# Fitting a nanobody to a CheX-like protein

The binder covers a patch where helices, strands and loops meet on its target, a chemotaxis phosphatase CheX-like domain-containing protein from Bacillaceae. The patch mixes hydrophobic side chains with a few polar and charged ones.

Target sequence: MHFIQGIITSMKNVVPLQITNSFPKRLEHSVVVDYGVSIELIGDMKGKLVMTGDVAVFSAIGQSMFGMPLEGEMLDSFIGELGNMIAGSFSTILVEYGVTTDITTPFVIKEHIVLAEFDKGMQVPLSFQDTGDMDIYLLLD

Starting nanobody: QLQLVESGGGLVQAGGSMRLSCAASRNLDHLIQGWHRQAPGKQRELVAKITEDSTYYADSVKGRFTISRDNTKNTVYLQMNSLKVEDTAVYYCAAIDLSELEIYWGQGTQVTVSS

Co-folded model of the target and the binder:
């Protein structure tokens, strides 16, 4: 899966922690998200790129990048920017294959939501060494 | 799962024309097809792209190249007119299945434009 490897590579290039991933999984149903960020994809590839995990995981990633703990609005800003960086890197990879895709302003998810409106979903489980786990979802219309 | 075989490349004089073909092993419905090229010492670049009646062309080939497809033959074509020496490259056919997040490449065909 070249596009999924592109997402993984983007995360590894941005986050200064050792990252491992499990095999991507197809999603047959809705996805529940309690905390994370969603970026809409428009153009040739339509859907959402979603990063989700515990608040503590995002805070630790932010601390690794900035050297200080992030909370509240600062953490929200950070996960929005992280979403932009990953989605932007993914969009650049897509252009190399002739897939023209733009990204929207990130939407920070801070309350329980159910994402059910997609035709095809993929889950990429990530583990950050000594930090915790995150899921990346690619939800295509 | 999907095989692509390019043909039609070769040597042509500047100002000439050439048509490349890309035969697919299965139906191309709902796929994005494209032609890419890689000149010596350069990175591979998108030349032309076709979706359901939508087409895209790189600025360097607009007005000279035409992408088309024949769904009854599962074949995509690149008509190249008014060829220039700078069009010399290996040309690769690509097909993208966004529903499976897969990209398929042909093995490439050499196009050489002599002055």
């Amino acid at each position: 899966m070249h596009f999924i490897q592109g997402i993984i590579t983007s995360m590894k290039n941005v986050v200064p922690l050792q990252i491992t991933n499990s095999f991507p999984k197809r999603l047959e149903h809705s996805v529940v998200v309690d905390y994370g960020v969603s970026i809409e994809l428009i153009g040739d590839m339509k859907g959402k790129l979603v990063m989700t995990g515990d608040v503590a995981v995002f805070s630790a990633i932010g601390q690794s990048m900035f050297g200080m703990p992030l909370e509240g609005e600062m953490l929200d800003s950070f996960i929005g920017e992280l979403g932009n960086m990953i989605a932007g890197s993914f969009s650049t990879i897509l252009v190399e294959y002739g897939v023209t895709t733009d990204i929207t302003t990130p939407f920070v998810i801070k309350e329980h939501i159910v994402l059910a409106e997609f035709d095809k979903g993929m889950q990429v489980p990530l583990s950050f060494q000594d930090t915790g786990d995150m899921d990346i979802y690619l939800l295509l219309d | 799962q999907l095989q692509l075989v390019e043909s039609g490349g070769g040597l042509v004089q500047a100002g000439g024309s050439m048509r490349l073909s890309c035969a697919a092993s299965r139906n191309l419905d709902h796929l994005i097809q494209g032609w890419h090229r890689q000149a010596p010492g350069k990175q591979r670049e998108l030349v032309a792209k076709i979706t359901e009646d939508s087409t895209y062309y790189a600025d360097s080939v607009k007005g000279r190249f035409t992408i088309s497809r024949d769904n009854t033959k599962n074949t995509v074509y690149l008509q190249m007119n008014s060829l220039k020496v700078e069009d010399t490259a290996v040309y690769y056919c690509a097909a993208i299945d966004l529903s499976e997040l897969e990209i398929y490449w042909g093995q490439g065909t050499q196009v050489t434009v002599s002055s």

None of these binders has been made or assayed, so every structure and outcome is a prediction. Numbering is sequential along each chain, not by an antibody scheme.

At the start, the binder's CDR3 lies against target Phe3, Met45, Tyr97 and their neighbours, while CDR1 and CDR2 reach target Asp44. This design is the first lead, and each candidate is built on and compared with the current lead.

## T51Y + I96V

What comes of enlarging a CDR2 residue and trimming one in CDR3?

Result: The modelled interaction gets stronger, and both mutations are kept. Binder Tyr51 rests against target Asp44, where threonine has no steady contact, and Val96 preserves the packing on target Phe3 and Val99. The ring's reach may explain the gain, though neither mutation is isolated.

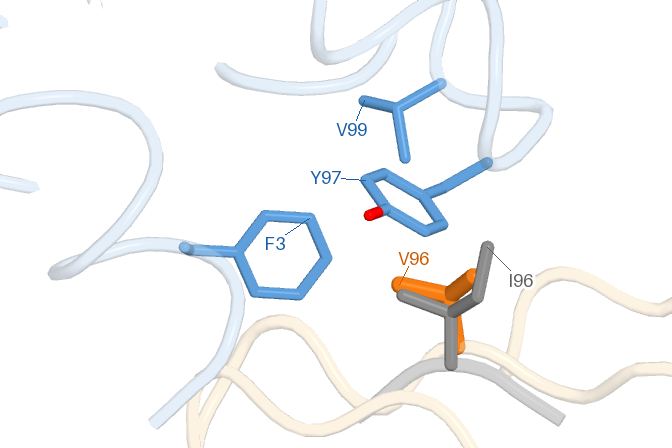
I96V, with the old side chain gray, the new one orange, and target Phe3, Tyr97 and Val99 blue. These views use one predicted model apiece and draw its polar contacts as dashes; the text counts only contacts that most of the models share.

## Y51L + S99E

How does leucine at binder position 51 fare alongside glutamate at 99?

Result: A predicted loss, so the current lead stays. Leu51 only grazes target Asp44, while Glu99 retains serine's backbone hydrogen bond to target Lys120. Losing the ring's packing is the likelier cause.

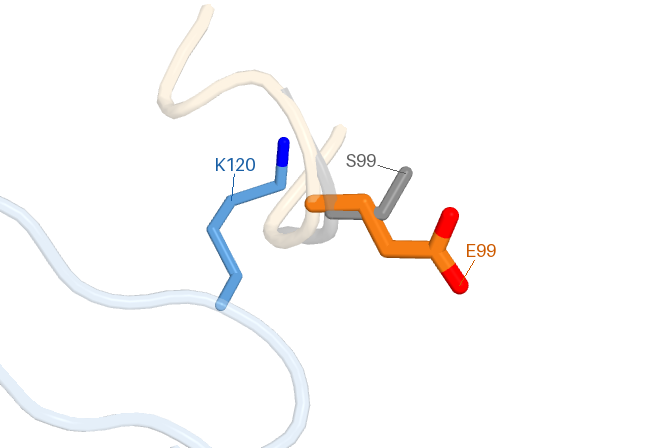
S99E beside target Lys120.

## L98F + E102D

What if CDR3 takes an aromatic ring and a shorter acid?

Result: The pair is predicted to be helpful and joins the current lead. Binder Phe98 keeps leucine's contacts with target Met45 and Val99 and adds Phe3 and Asp44. Where Glu102 merely brushes the target, Asp102 hydrogen-bonds to the backbone and side chain of target His2. Binder Leu101 also gains a backbone hydrogen bond with target Phe3 and packing on Lys120 and Met122, suggesting a better-seated loop.

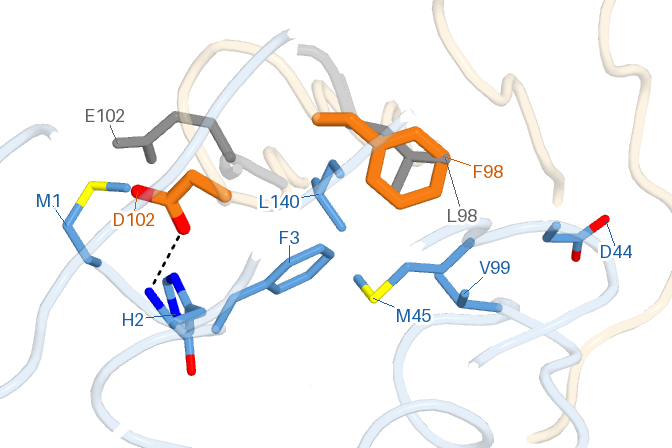
L98F + E102D among target His2, Phe3, Asp44, Met45 and Val99.

## K49D + D102T

What follows from a charge reversal in CDR2 and a neutral residue at binder position 102?

Result: A large predicted loss, with no reliable binding pose. In the current lead, Lys49 forms a salt bridge with target Asp44 and hydrogen-bonds to target Thr100 and the Gly98 backbone. Aspartate would probably repel Asp44, and threonine may weaken the bonds to target His2.

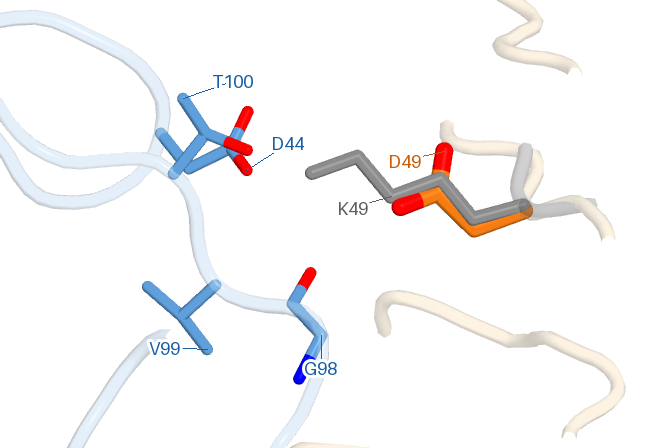
K49D laid onto the earlier pose, near target Asp44, Gly98 and Thr100.

## D102E + I103V

What if binder position 102 returns to glutamate while its neighbour shrinks?

Result: The pair is predicted to be harmless but no better, and is not kept. Glu102 still bonds to target His2, but its backbone partner becomes target Met1. Val103 adds target Phe3 to its His2 and Tyr97 contacts, while binder Leu101 loses its backbone bond. These changes may cancel.

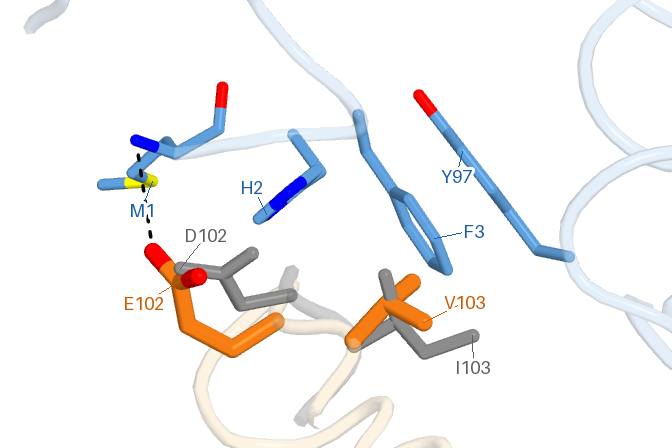
D102E + I103V with target Met1, His2, Phe3 and Tyr97.

## I32V + Y51R

How do valine and arginine serve as neighbours of target Asp44?

Result: The modelled interaction gets much weaker, and the binder cannot be placed with confidence. Its Ile32 and Tyr51 both lean on Asp44 in the current lead. A complementary charge apparently does not make up for disturbing that packing.

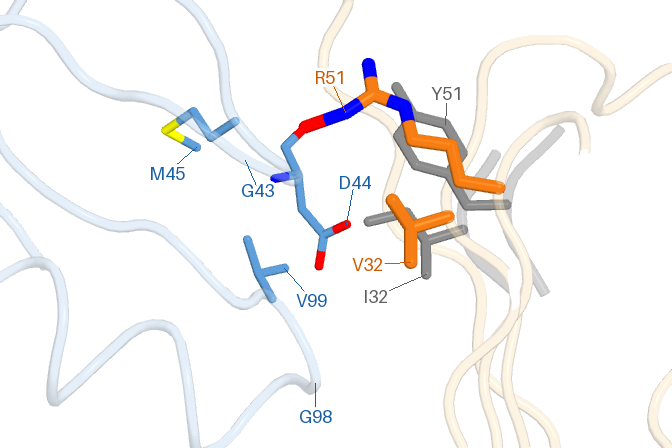
I32V + Y51R near target Gly43, Asp44 and Met45.

## K49M + S99E

What happens with methionine at binder position 49 and glutamate at 99?

Result: This candidate is predicted to be very harmful, and its pose is uncertain. Methionine approaches lysine's length but cannot form its salt bridge to target Asp44. That is a plausible cause, though S99E may contribute.

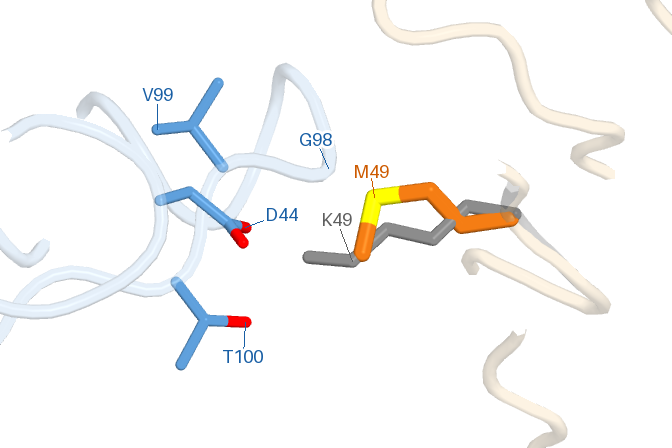
K49M superimposed on the earlier pose, beside target Asp44, Gly98 and Thr100.

## Y51H + D102L

What do histidine at binder position 51 and leucine at 102 bring?

Result: A large predicted loss. His51 trades packing on target Asp44 for a hydrogen bond, while Leu102 touches target His2 without aspartate's hydrogen bonds. Binder Ile103 shifts from target His2 to Met1 and Phe3, and binder Trp105 meets target Tyr97. The new contacts seem a poor exchange for the old.

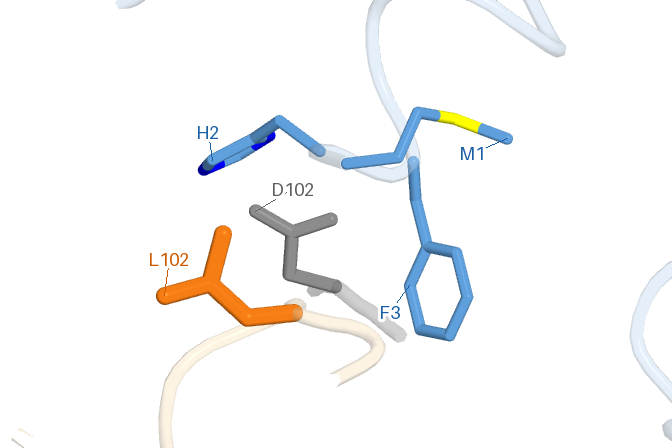
D102L with target Met1, His2 and Phe3.

## F98W

How does a larger ring fare at binder position 98?

Result: The modelled interaction gets weaker. Tryptophan keeps target Phe3, Asp44 and Met45 but swaps Val99 for Leu140, and binder Leu101 loses its backbone bond to target Phe3. The extra bulk probably nudges CDR3 out of position.

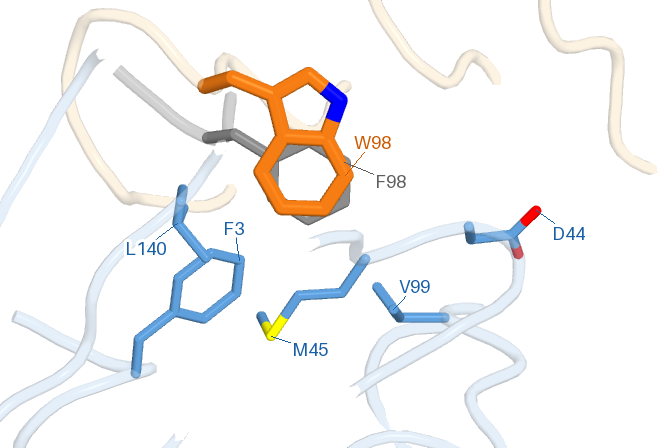
F98W among target Phe3, Asp44, Met45, Val99 and Leu140.

## I103V

What does valine at binder position 103 do alone?

Result: A predicted gain, making this the current lead. Val103 touches target His2 and Tyr97 as isoleucine does, and binder Val96 now reaches Tyr97 too. The smaller side chain may let the loop settle closer. This also suggests that D102E offsets the benefit in the earlier pairing.

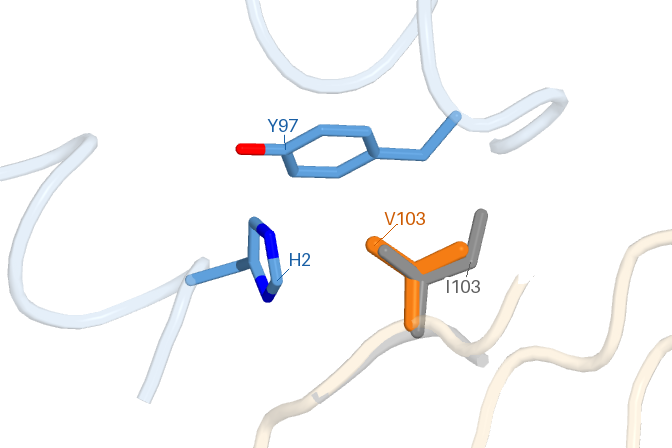
I103V beside target His2 and Tyr97.

## F98S + L101P

What if serine and proline replace two hydrophobic CDR3 residues?

Result: The modelled interaction gets far weaker, leaving no dependable pose. In the current lead, Leu101 nestles among target Met1, Phe3, Ile4, Lys120, Met122, Leu138 and Leu140. Proline lacks its reach and its backbone NH, and serine cannot cover the area of a ring, so both may hurt.

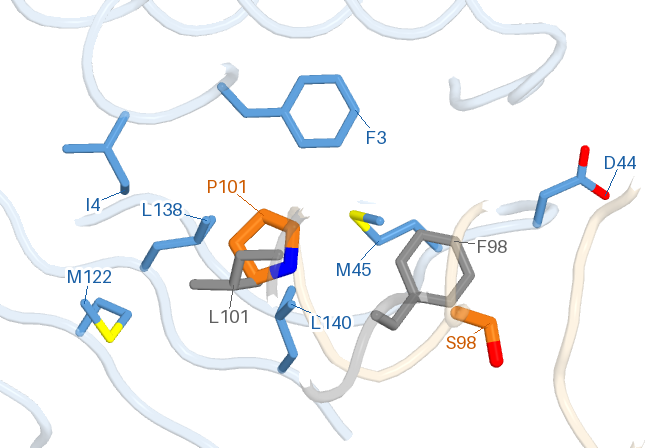
F98S + L101P near target Phe3, Met45, Met122 and Leu138.

## K49L

How does leucine alone fare at binder position 49?

Result: It is predicted to be very harmful, and no convincing pose emerges. Leucine's side chain cannot make lysine's polar bonds to target Asp44, Gly98 and Thr100. Here the loss belongs to position 49 alone.

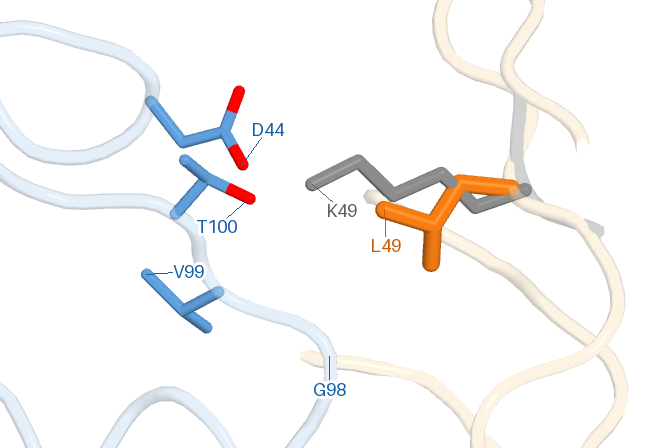
K49L laid onto the earlier pose, with target Asp44, Gly98 and Thr100.

## K49E + L101F

What about an acid at binder position 49 and a ring at 101?

Result: A large predicted loss, with the binder's placement unresolved. Glutamate would put like charges where lysine pairs with target Asp44, and phenylalanine may crowd leucine's niche. Since replacing Lys49 can be so costly alone, the share of L101F is unknown.

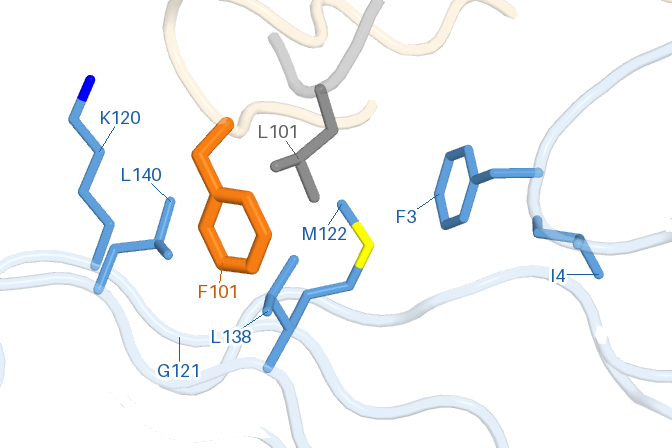
L101F among target Phe3, Ile4, Met122, Leu138 and Leu140.

## Y51D + L101R

What do charges at binder positions 51 and 101 do?

Result: The modelled interaction gets much weaker, without a trustworthy pose. Asp51 would replace the ring on target Asp44 with a repelling charge, and Arg101 would bring charge into leucine's largely hydrophobic surroundings. Either could be responsible.

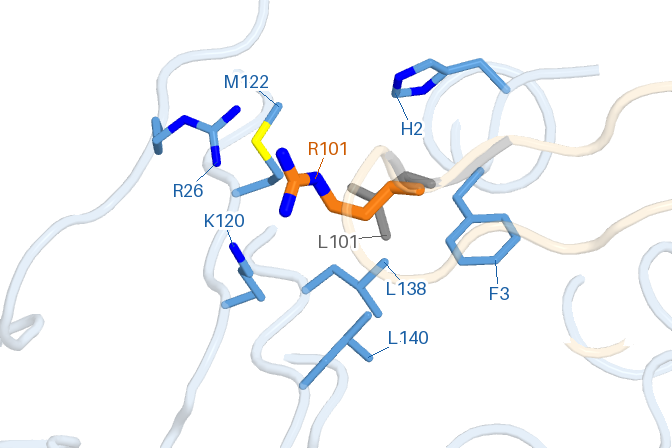
L101R near target Phe3, Arg26, Lys120 and Met122.

## V96I + F98I

How does CDR3 respond to isoleucine at both 96 and 98?

Result: The pair is predicted to be very harmful. Ile96 keeps valine's partners, but Ile98 loses target Phe3 and Val99, and binder Asp102 loses its hydrogen bonds to target His2. Salt bridges gained between binder Glu100 and target Arg26 and Lys120 do not compensate. The missing ring is the likelier cause.

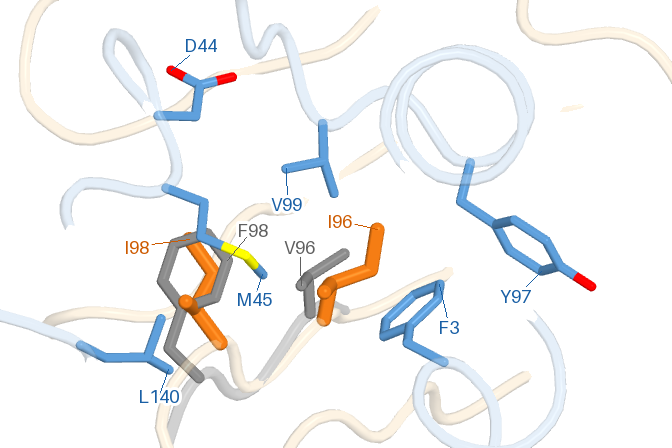
V96I + F98I with target Phe3, Met45, Tyr97 and Val99.

## K49Y + F98Y

What if binder positions 49 and 98 both become tyrosine?

Result: The predicted loss is large, and the pose is in doubt. Tyr49 gives up the charge that pairs with target Asp44, which may be explanation enough. Tyr98 would add a hydroxyl near target Phe3 and Met45, at unknown cost.

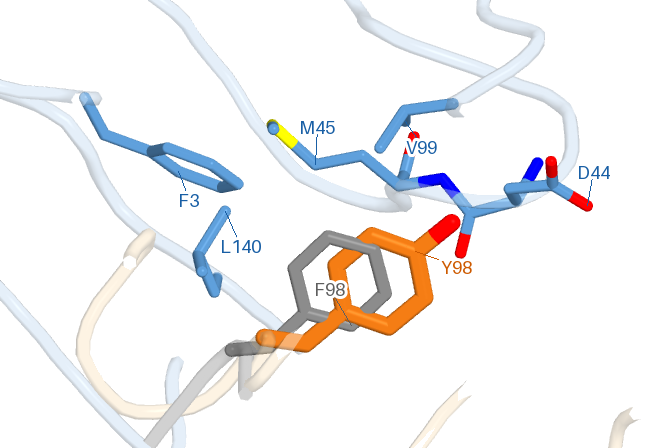
F98Y superimposed on the earlier pose, near target Phe3, Asp44 and Met45.

## I32H + V103Y

How do rings fare at binder positions 32 and 103?

Result: The modelled interaction gets far weaker, with no reliable contacts to explain why. The current lead sets Ile32 against target Asp44 and Val103 against target His2 and Tyr97. Rings may fit these spots poorly.

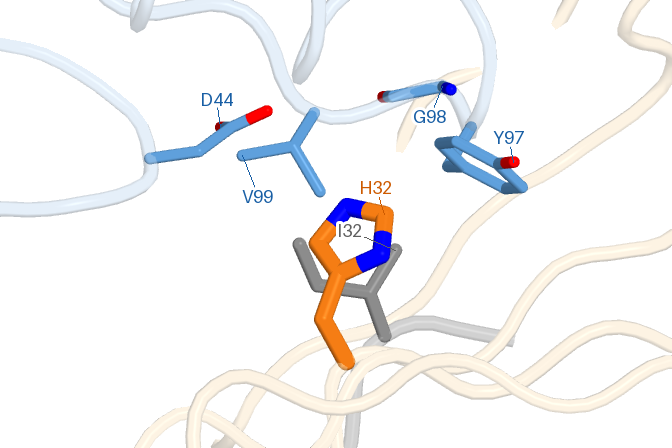
I32H beside target Asp44, Tyr97, Gly98 and Val99.

## V96E + L101I

What comes of an acid at binder position 96 and leucine's isomer at 101?

Result: A large predicted loss and no settled pose, so the current lead stands. Glutamate would probably bury a charge where valine meets target Phe3, Tyr97 and Val99. Isoleucine branches nearer the backbone and may also disturb leucine's fit.

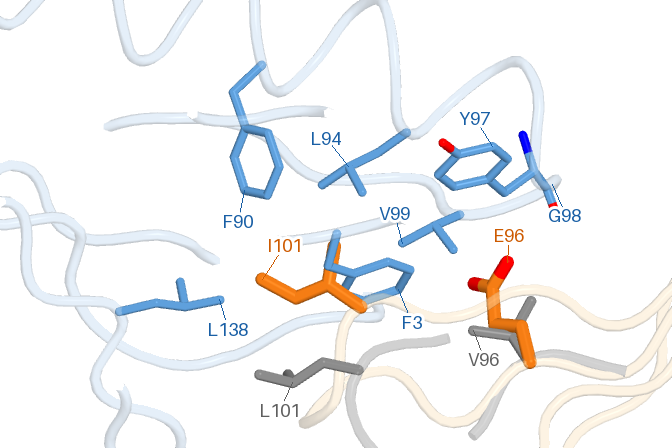
V96E + L101I laid onto the earlier pose, among target Phe3, Tyr97, Val99 and Leu138.

## T51Y + I96V + L98F + E102D + I103V

The best design carries these five mutations. Its modelled interaction is far stronger than that of the starting nanobody, and its interface is predicted with moderate confidence.

Final sequence: QLQLVESGGGLVQAGGSMRLSCAASRNLDHLIQGWHRQAPGKQRELVAKIYEDSTYYADSVKGRFTISRDNTKNTVYLQMNSLKVEDTAVYYCAAVDFSELDVYWGQGTQVTVSS

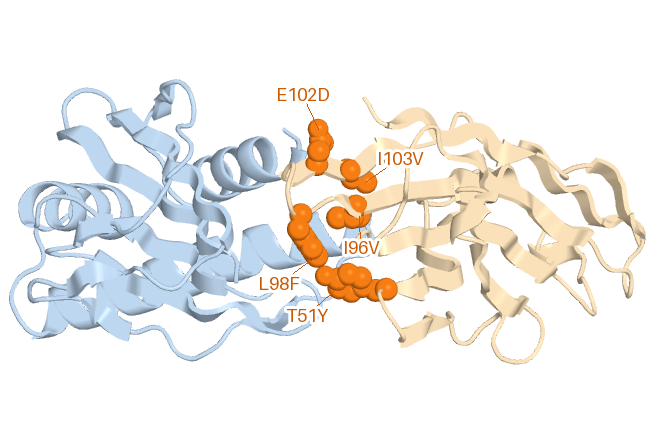
The final complex, with the target pale blue, the binder pale orange and the mutated side chains as orange spheres.

## What does this target want from a binder?

Around target Asp44, the predictions favor lysine at binder position 49 for its salt bridge and nearby hydrogen bonds, with packing from Ile32 and Tyr51. Every candidate lacking Lys49 shows a large predicted loss.

In CDR3, they favor Phe98 against target Phe3, Met45 and Val99, and Leu101 in the hydrophobic niche by target Met122 and Leu138, with its backbone bonded to Phe3. The short acid of binder Asp102 suits target His2, and compact valines at 96 and 103 suit target Tyr97.

The predictions argue against tryptophan at 98 and, less directly, against charges at 96 or 101, nonaromatic residues at 98 and removal of the acid at 102. Only positions 49, 98 and 103 are mutated alone, so the other preferences are inferences from pairs.